# Designing a minibinder against a bacterial KTSC domain

The starting design is a 93-residue helical minibinder that lays its first two helices, and the loop between them, against a bacterial KTSC domain-containing protein.

Target: MKRRPVSSSSLASVGYDEPTSTLEIEFTSGSVYQYFDVPAEVYSDLMSASCLGRFFSRRVRGRYRYLPL

Starting binder: NKLKRIVERFADNFYDLYKQHRKKSNFKEIIKIYAEHLYEKLKKLAPHLSKKLEKAFKRFEKKISKVSDKNVKKAVKLFKKFLKALLKIVAKQ

This is the structural model for those sequences.
Amino acid sequence: MKRRPVSSSSLASVGYDEPTSTLEIEFTSGSVYQYFDVPAEVYSDLMSASCLGRFFSRRVRGRYRYLPL
Amino acid sequence: NKLKRIVERFADNFYDLYKQHRKKSNFKEIIKIYAEHLYEKLKKLAPHLSKKLEKAFKRFEKKISKVSDKNVKKAVKLFKKFLKALLKIVAKQ
């Protein structure tokens, strides 16, 4: 999945595939996760957040089924 | 056909996962989780197909449970058969 680099202490890049509602996150650790059934508005809000790491922790982490890559 | 396009998009995304991750010791588990997510996505979008989708997924689960974690090639073949079964189910829409 194509990802965009982001400015964050914990997230390195973020991608979203709207047809499958799949959010893909590369962390600064090098770990990559896919999150499933993520609404497009959640992706939009993440990319607009003032602190992407905090948004991830509060609104994404533990709320969606995921696949560690 | 929207459902067909979704299955095809998952297949394309799987090809990328395979290229990048096929050598991981847990790649069979990656296939199983990915297949389950596709099954659940289709079930939500087309509840009227739930019985046919479940039958295809349960057959896949039964077969892949018999595959060694080291036999990634066979696990991928089973996943491709599952994708073909899903395409047949959704093409009748």

On the binder's first helix, R9 and F10 rest against target T20, and R9 forms a salt bridge with target D17. Binder L17, H21, K24 and I30 gather around the target's last residue, L69. The second helix crosses the strand residues L67 and F36 and makes salt bridges with R65 and D37, all on the target.

Every structure here is computed, and every effect on binding is a model's judgment of the interface, not a measurement. Mutations are always in the binder, and each variant is built on the baseline, the best design so far.

## 1. N13L

Binder N13, on the first helix, only grazes target D17 and T20. True or false: N13L strengthens binding.

Prediction: True, binding improves, and this variant becomes the baseline.

Leucine packs against target M1, D17, T20 and T22, probably because it suits the methionine side chain and threonine methyl groups better than a polar amide does. Elsewhere, binder Y34 gains contacts with target Q34 and L67, and binder K41 trades target S21 for a salt bridge with D37.

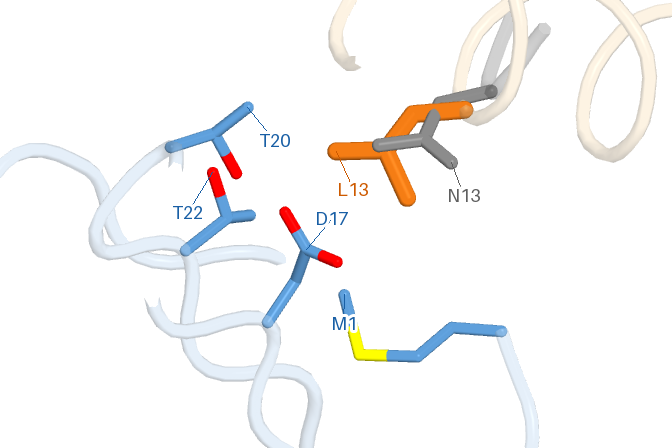
N13L is shown with the old side chain gray, the new one orange, and target M1, D17, T20 and T22 blue. Only one of the repeated predictions is pictured each time, with dashes for its possible hydrogen bonds; the text goes by what most predictions agree on, which may be fewer bonds.

## 2. D16N, Y34I, K41R

Binder D16 brushes target M1. On the second helix, Y34 hydrogen-bonds to target Q34 and packs against F36 and L67, while K41 pairs with target D37. Were the binder to carry D16N, Y34I and K41R, how would it fare?

Prediction: Likely far worse than the baseline.

Isoleucine hardly reaches tyrosine's partners, N16 has no lasting contact, and R41 bonds to target S21 instead of D37. Losing the ring and the salt bridge could both matter.

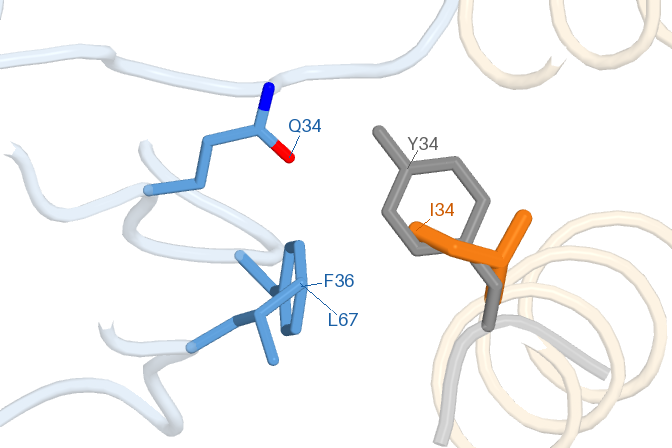
Y34I is shown with target Q34, F36 and L67.

## 3. L13A, L17F, H37I

Binder L13 sits among target M1, D17, T20 and T22, binder L17 touches target L69, and binder H37 lies against target F36. Claim: the L13A, L17F, H37I variant and the baseline bind about equally. True or false?

Prediction: False; the variant binds far worse.

No reliable pose emerges, so there are no new contacts to read. Alanine may be too small to fill leucine's place, but the three effects cannot be separated.

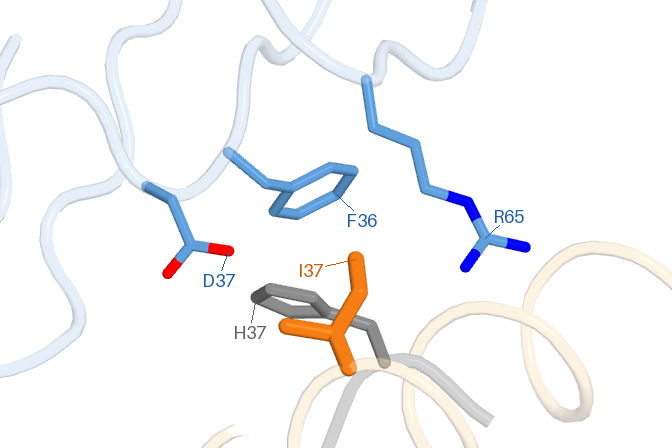
H37I is shown with target F36, D37 and R65.

## 4. L17F, H21R, K41P

Binder L17 and the loop residue H21 both contact target L69, and K41 pairs with target D37. True or false: L17F, H21R and K41P together strengthen binding.

Prediction: False; binding gets much weaker.

The model cannot place this binder with confidence. Proline is one suspect, since it removes the charge and tends to disrupt a helix.

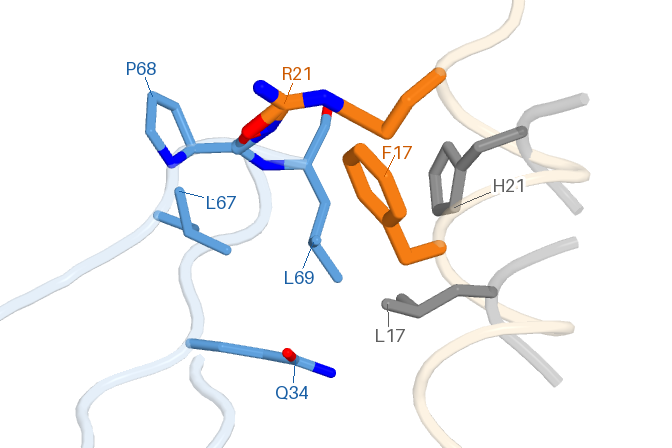
L17F and H21R are shown with target Q34, L67, P68 and L69.

## 5. L13K, K24R, F27L

Binder L13 occupies the patch around target T20. K24, in the loop, packs against target L69 and bonds to its backbone, while F27 has no regular partner on the target. How would a binder carrying L13K, K24R and F27L fare?

Prediction: Likely far worse than the baseline.

K13 forms a salt bridge with target D17 but gives up M1, T20 and T22. R24 keeps target L69 and adds a bond to the P68 backbone, and L27 stays uninvolved. Binder I33 and Y34 lose target L67, and K41 loses its salt bridge. The new polar contacts apparently cannot offset these losses.

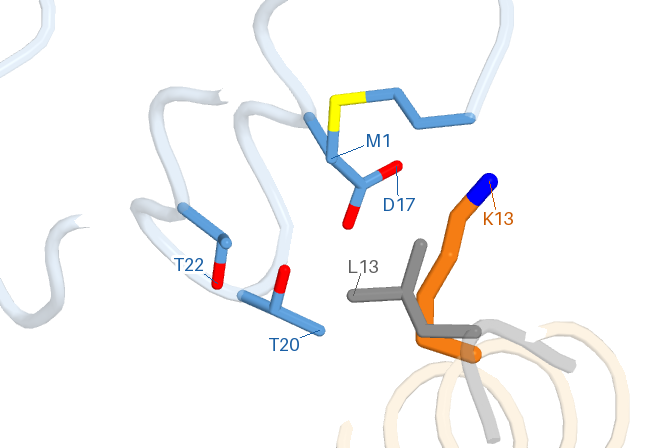
L13K is shown with target M1, D17, T20 and T22.

## 6. K2R

Binder K2, at the start of the first helix, makes no lasting target contact. Claim: the K2R variant and the baseline bind about equally. True or false?

Prediction: True, about equally, and the baseline stays.

Arginine finds no partner either. Keeping the same charge away from the interface presumably changes little.

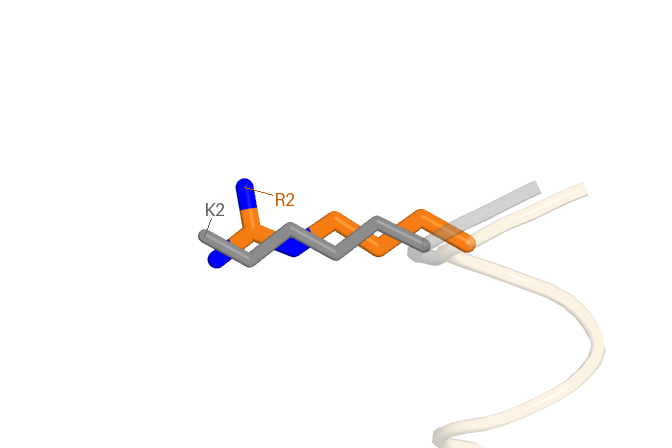
K2R is shown with no target residue near enough to draw.

## 7. R9V, L17Y, K24R

Binder R9 lies along target D17, P19 and T20, pairing its charge with D17. Binder L17 and K24 contact target L69. True or false: R9V, L17Y and K24R together strengthen binding.

Prediction: False; binding weakens sharply.

The pose is too uncertain to interpret. Valine has neither arginine's reach nor its charge, though either of the other mutations may contribute.

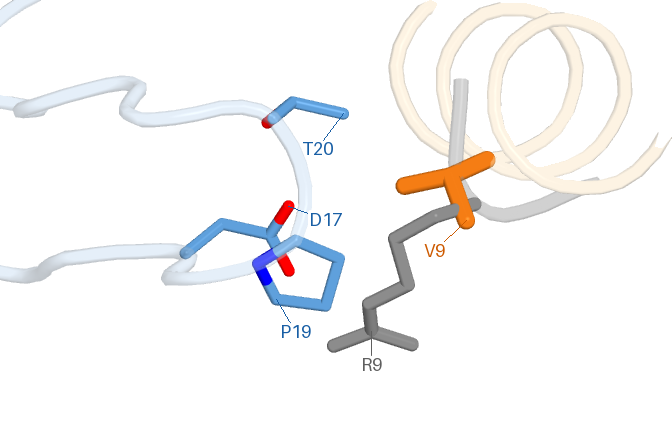
R9V is shown with target D17, P19 and T20.

## 8. I6L, L17K, K41F

Binder I6 skims target P19 and T20, L17 packs against target L69, and K41 pairs with target D37. Were the binder to carry I6L, L17K and K41F, how would it compare?

Prediction: Likely far below the baseline.

No dependable arrangement appears. Putting a charge beside a target leucine and removing one beside a target aspartate are both plausible costs.

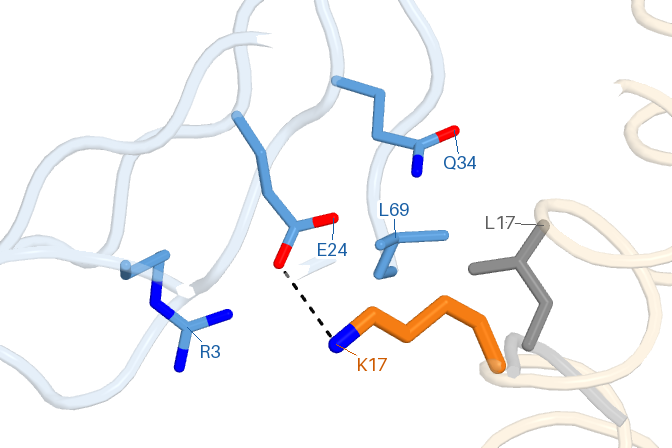
L17K is shown with target R3, E24, Q34 and L69.

## 9. L13I, I33L, K41Y

Binder L13 contacts target M1, D17, T20 and T22. On the second helix, I33 meets target F36 and L67, and K41 meets target D37. Claim: the L13I, I33L, K41Y variant binds about as well as the baseline. True or false?

Prediction: False; the variant binds worse.

I13 retains only target D17 and T20, and L33 only target L67. Y41 turns toward target P19, T20 and S21, while binder K44 takes over the salt bridge. Binder Y34 loses target Q34 and F36. The isomer swaps preserve hydrophobicity, so shape may matter here.

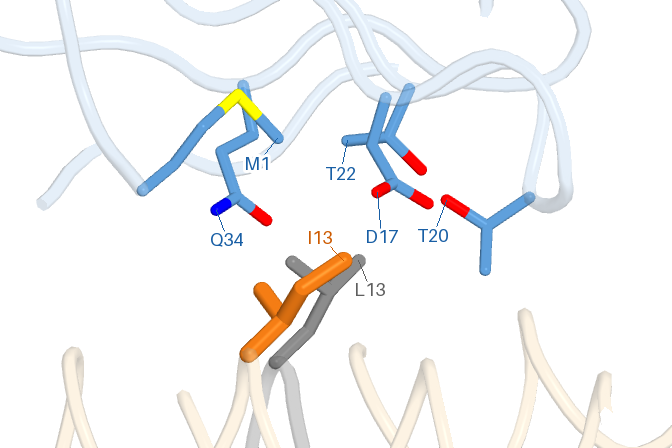
L13I is shown with target M1, D17, T20, T22 and Q34.

## 10. L13Q

Binder L13 packs against target M1, D17, T20 and T22, a partly polar set. True or false: L13Q strengthens binding.

Prediction: False; binding gets far weaker.

Glutamine hydrogen-bonds to target D17 and T20 but loses M1 and T22, and binder Y34 loses target Q34 and L67. This single mutation suggests that hydrogen bonds, which compete with water, are a poor substitute for leucine's packing.

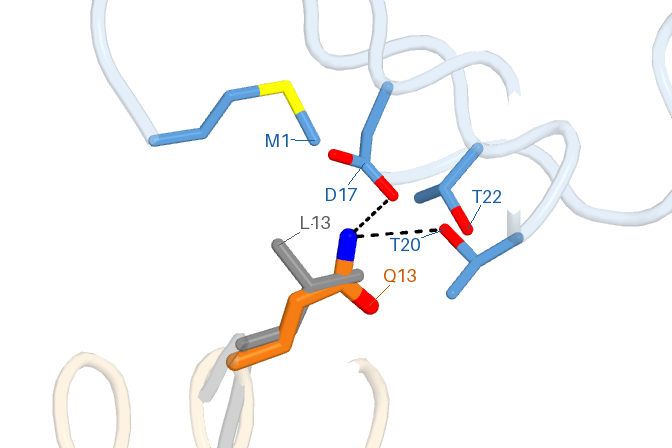
L13Q is shown with target M1, D17, T20 and T22.

## 11. I6V, L17F, Y34R

Binder I6 lightly touches target P19 and T20, L17 meets target L69, and Y34 spans target Q34, F36 and L67. How would the binder fare with I6V, L17F and Y34R?

Prediction: Likely much worse than the baseline.

V6 and F17 keep their predecessors' partners, and R34 keeps target Q34 and L67 but loses F36. Binder K44 even gains a salt bridge with target D37. Lost aromatic packing may contribute, but the contacts do not explain so large a drop.

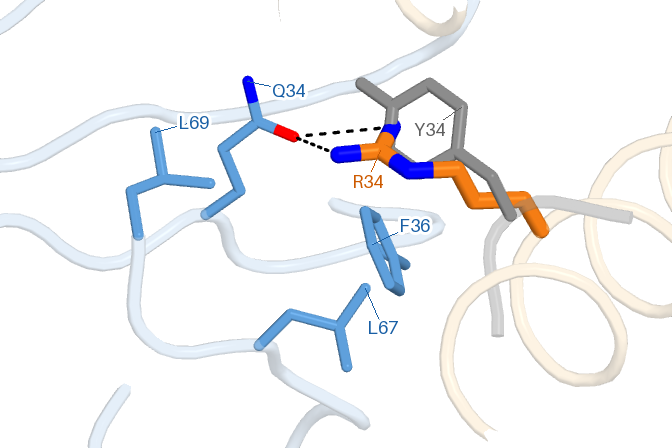
Y34R is shown with target Q34, F36, L67 and L69.

## 12. L13F

Binder L13 reaches target M1, D17, T20 and T22 with a branched, nonpolar side chain. Claim: the L13F variant and the baseline bind about equally. True or false?

Prediction: False; the variant binds far worse.

The ring keeps target M1, D17 and T20 but misses T22, and binder R9 loses target P19. Hydrophobicity alone seems insufficient, perhaps because a large, flat ring fits this site poorly.

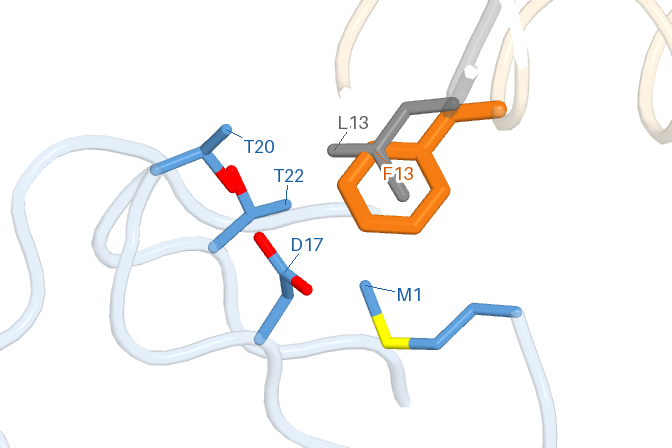
L13F is shown with target M1, D17, T20 and T22.

## 13. Q20F

Binder Q20, late in the first helix, just brushes target M1. True or false: Q20F strengthens binding.

Prediction: False; binding gets weaker.

Phenylalanine makes no persistent target contact. It may simply leave a nonpolar ring exposed, though the contacts offer little explanation.

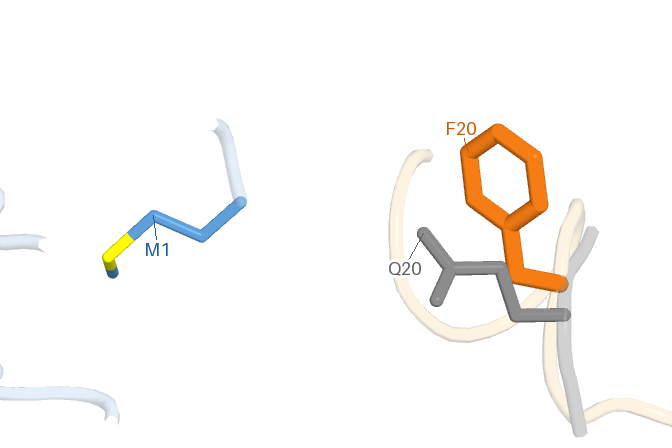
Q20F is shown with target M1.

## 14. L13K, K24G, K41S

Binder L13 covers the patch around target T20, K24 holds target L69, and K41 pairs with target D37. Were the binder to carry L13K, K24G and K41S, how would it fare?

Prediction: Likely far worse than the baseline.

The model settles on no convincing pose. Three separate contact regions change at once, and their losses may add up.

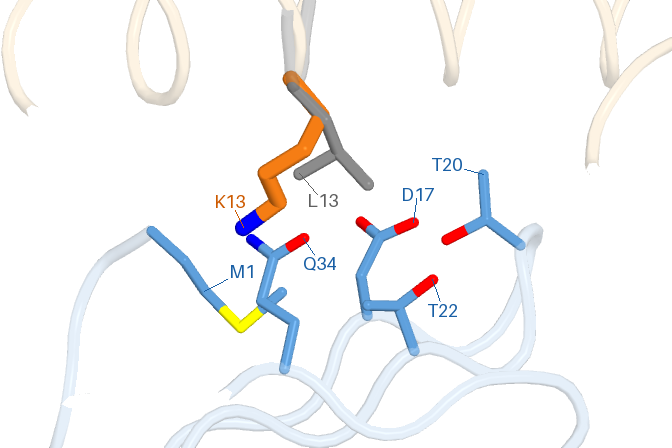
L13K is shown with target M1, D17, T20, T22 and Q34, with the variant laid onto the baseline's pose.

## 15. F10Y, L13E, K24W

Binder F10 and L13 share target T20, with L13 also reaching M1, D17 and T22. Binder K24 bonds to the backbone of target L69. Claim: the F10Y, L13E, K24W variant and the baseline bind about equally. True or false?

Prediction: False; the variant binds much worse.

Y10 keeps target T20. E13 bonds to the backbone of target M1 but sits near target D17 and E24, where like charges probably repel. W24 touches target L69 without the hydrogen bond, and binder H21, I33 and K41 each lose a contact.

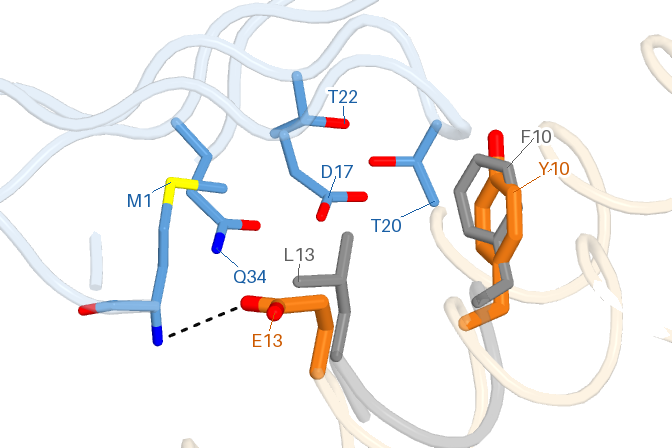
L13E and F10Y are shown with target M1, D17, T20, T22 and Q34.

## 16. H21I, K24I, E36D

Binder H21 and K24 contact target L69 from the loop, while E36, on the second helix, only skirts target R65 in the baseline. True or false: H21I, K24I and E36D together strengthen binding.

Prediction: False; binding falls steeply.

D36 forms a salt bridge with target R65, but neither isoleucine holds the target, and binder I33 loses target L67. The loop's grip on the target's tail seems worth more than the added charge pair.

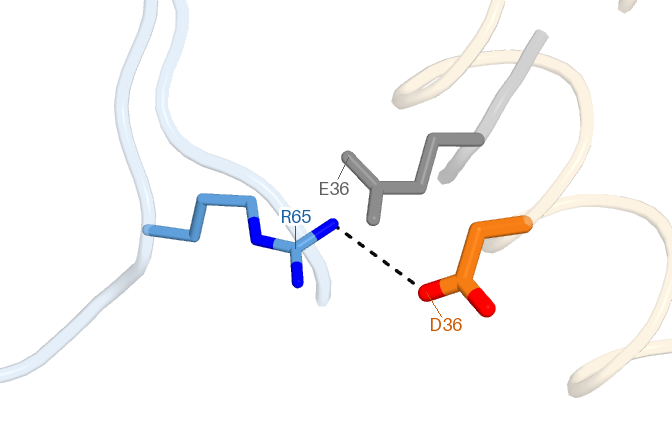
E36D is shown with target R65.

## 17. D16E, K23Y, K44R

Binder D16 grazes target M1. Neither K23, in the loop, nor K44, on the second helix, has a lasting target contact in the baseline. How would a binder carrying D16E, K23Y and K44R fare?

Prediction: Likely better than the baseline, and all three mutations are carried forward.

The longer E16 reaches the backbone of target M1, Y23 packs against target L69, and R44 pairs with target D37. Binder H21 and K24 give up their former contacts with L69, but K24 and S25 now bond to it backbone to backbone, and S25 also bonds to the target P68 backbone. Any of these changes could account for the gain.

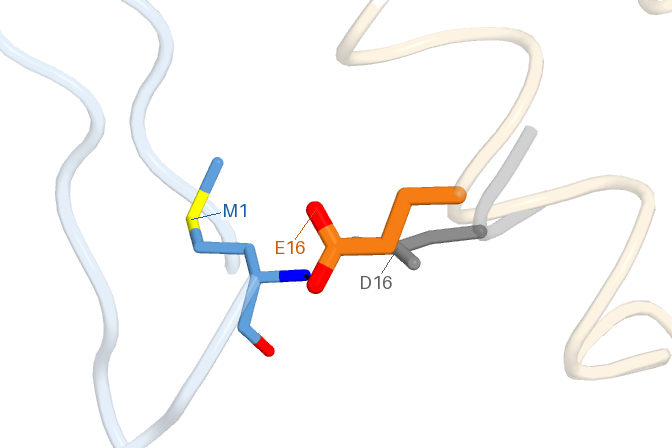
D16E is shown with target M1.

## What this target wants

The best design carries N13L, D16E, K23Y and K44R, and is predicted to bind far better than the starting design.

Final binder: NKLKRIVERFADLFYELYKQHRYKSNFKEIIKIYAEHLYEKLKRLAPHLSKKLEKAFKRFEKKISKVSDKNVKKAVKLFKKFLKALLKIVAKQ

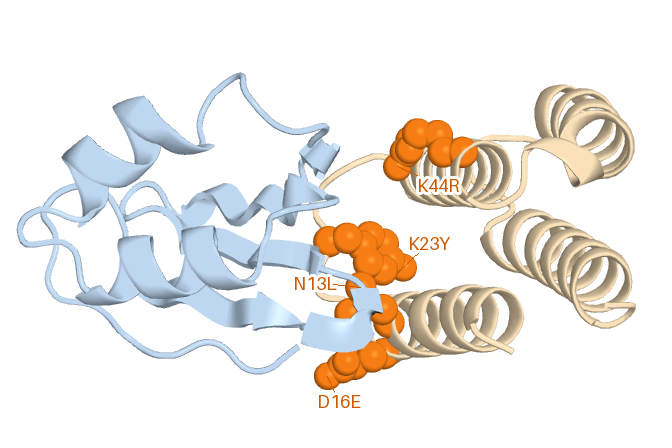
The final complex is shown with the target pale blue, the binder pale orange, and the side chains that differ from the start as orange spheres.

The predictions most clearly favor leucine at binder position 13, packed against target M1, D17, T20 and T22. Asparagine, glutamine and phenylalanine each do worse in direct comparisons. Beside it, the best design keeps binder R9 on target P19 and F10 on target T20 and F36.

Elsewhere, the evidence comes from combined mutations and the final model. The predictions favor nonpolar or aromatic side chains at binder L17, Y23, I30, I33, Y34 and H37, covering target F36, L67 and L69, with Y34 also bonding to target Q34. They favor a loop that hydrogen-bonds to the backbone of the target's tail. Around these contacts, binder E16 reaches the target M1 backbone, E40 pairs with target R65, and the positive K41 and R44 pair with target D37.

The predictions argue against polar, charged or bulky residues at binder position 13, an aromatic ring at position 20 that finds no partner, and giving up established packing for an extra hydrogen bond or salt bridge.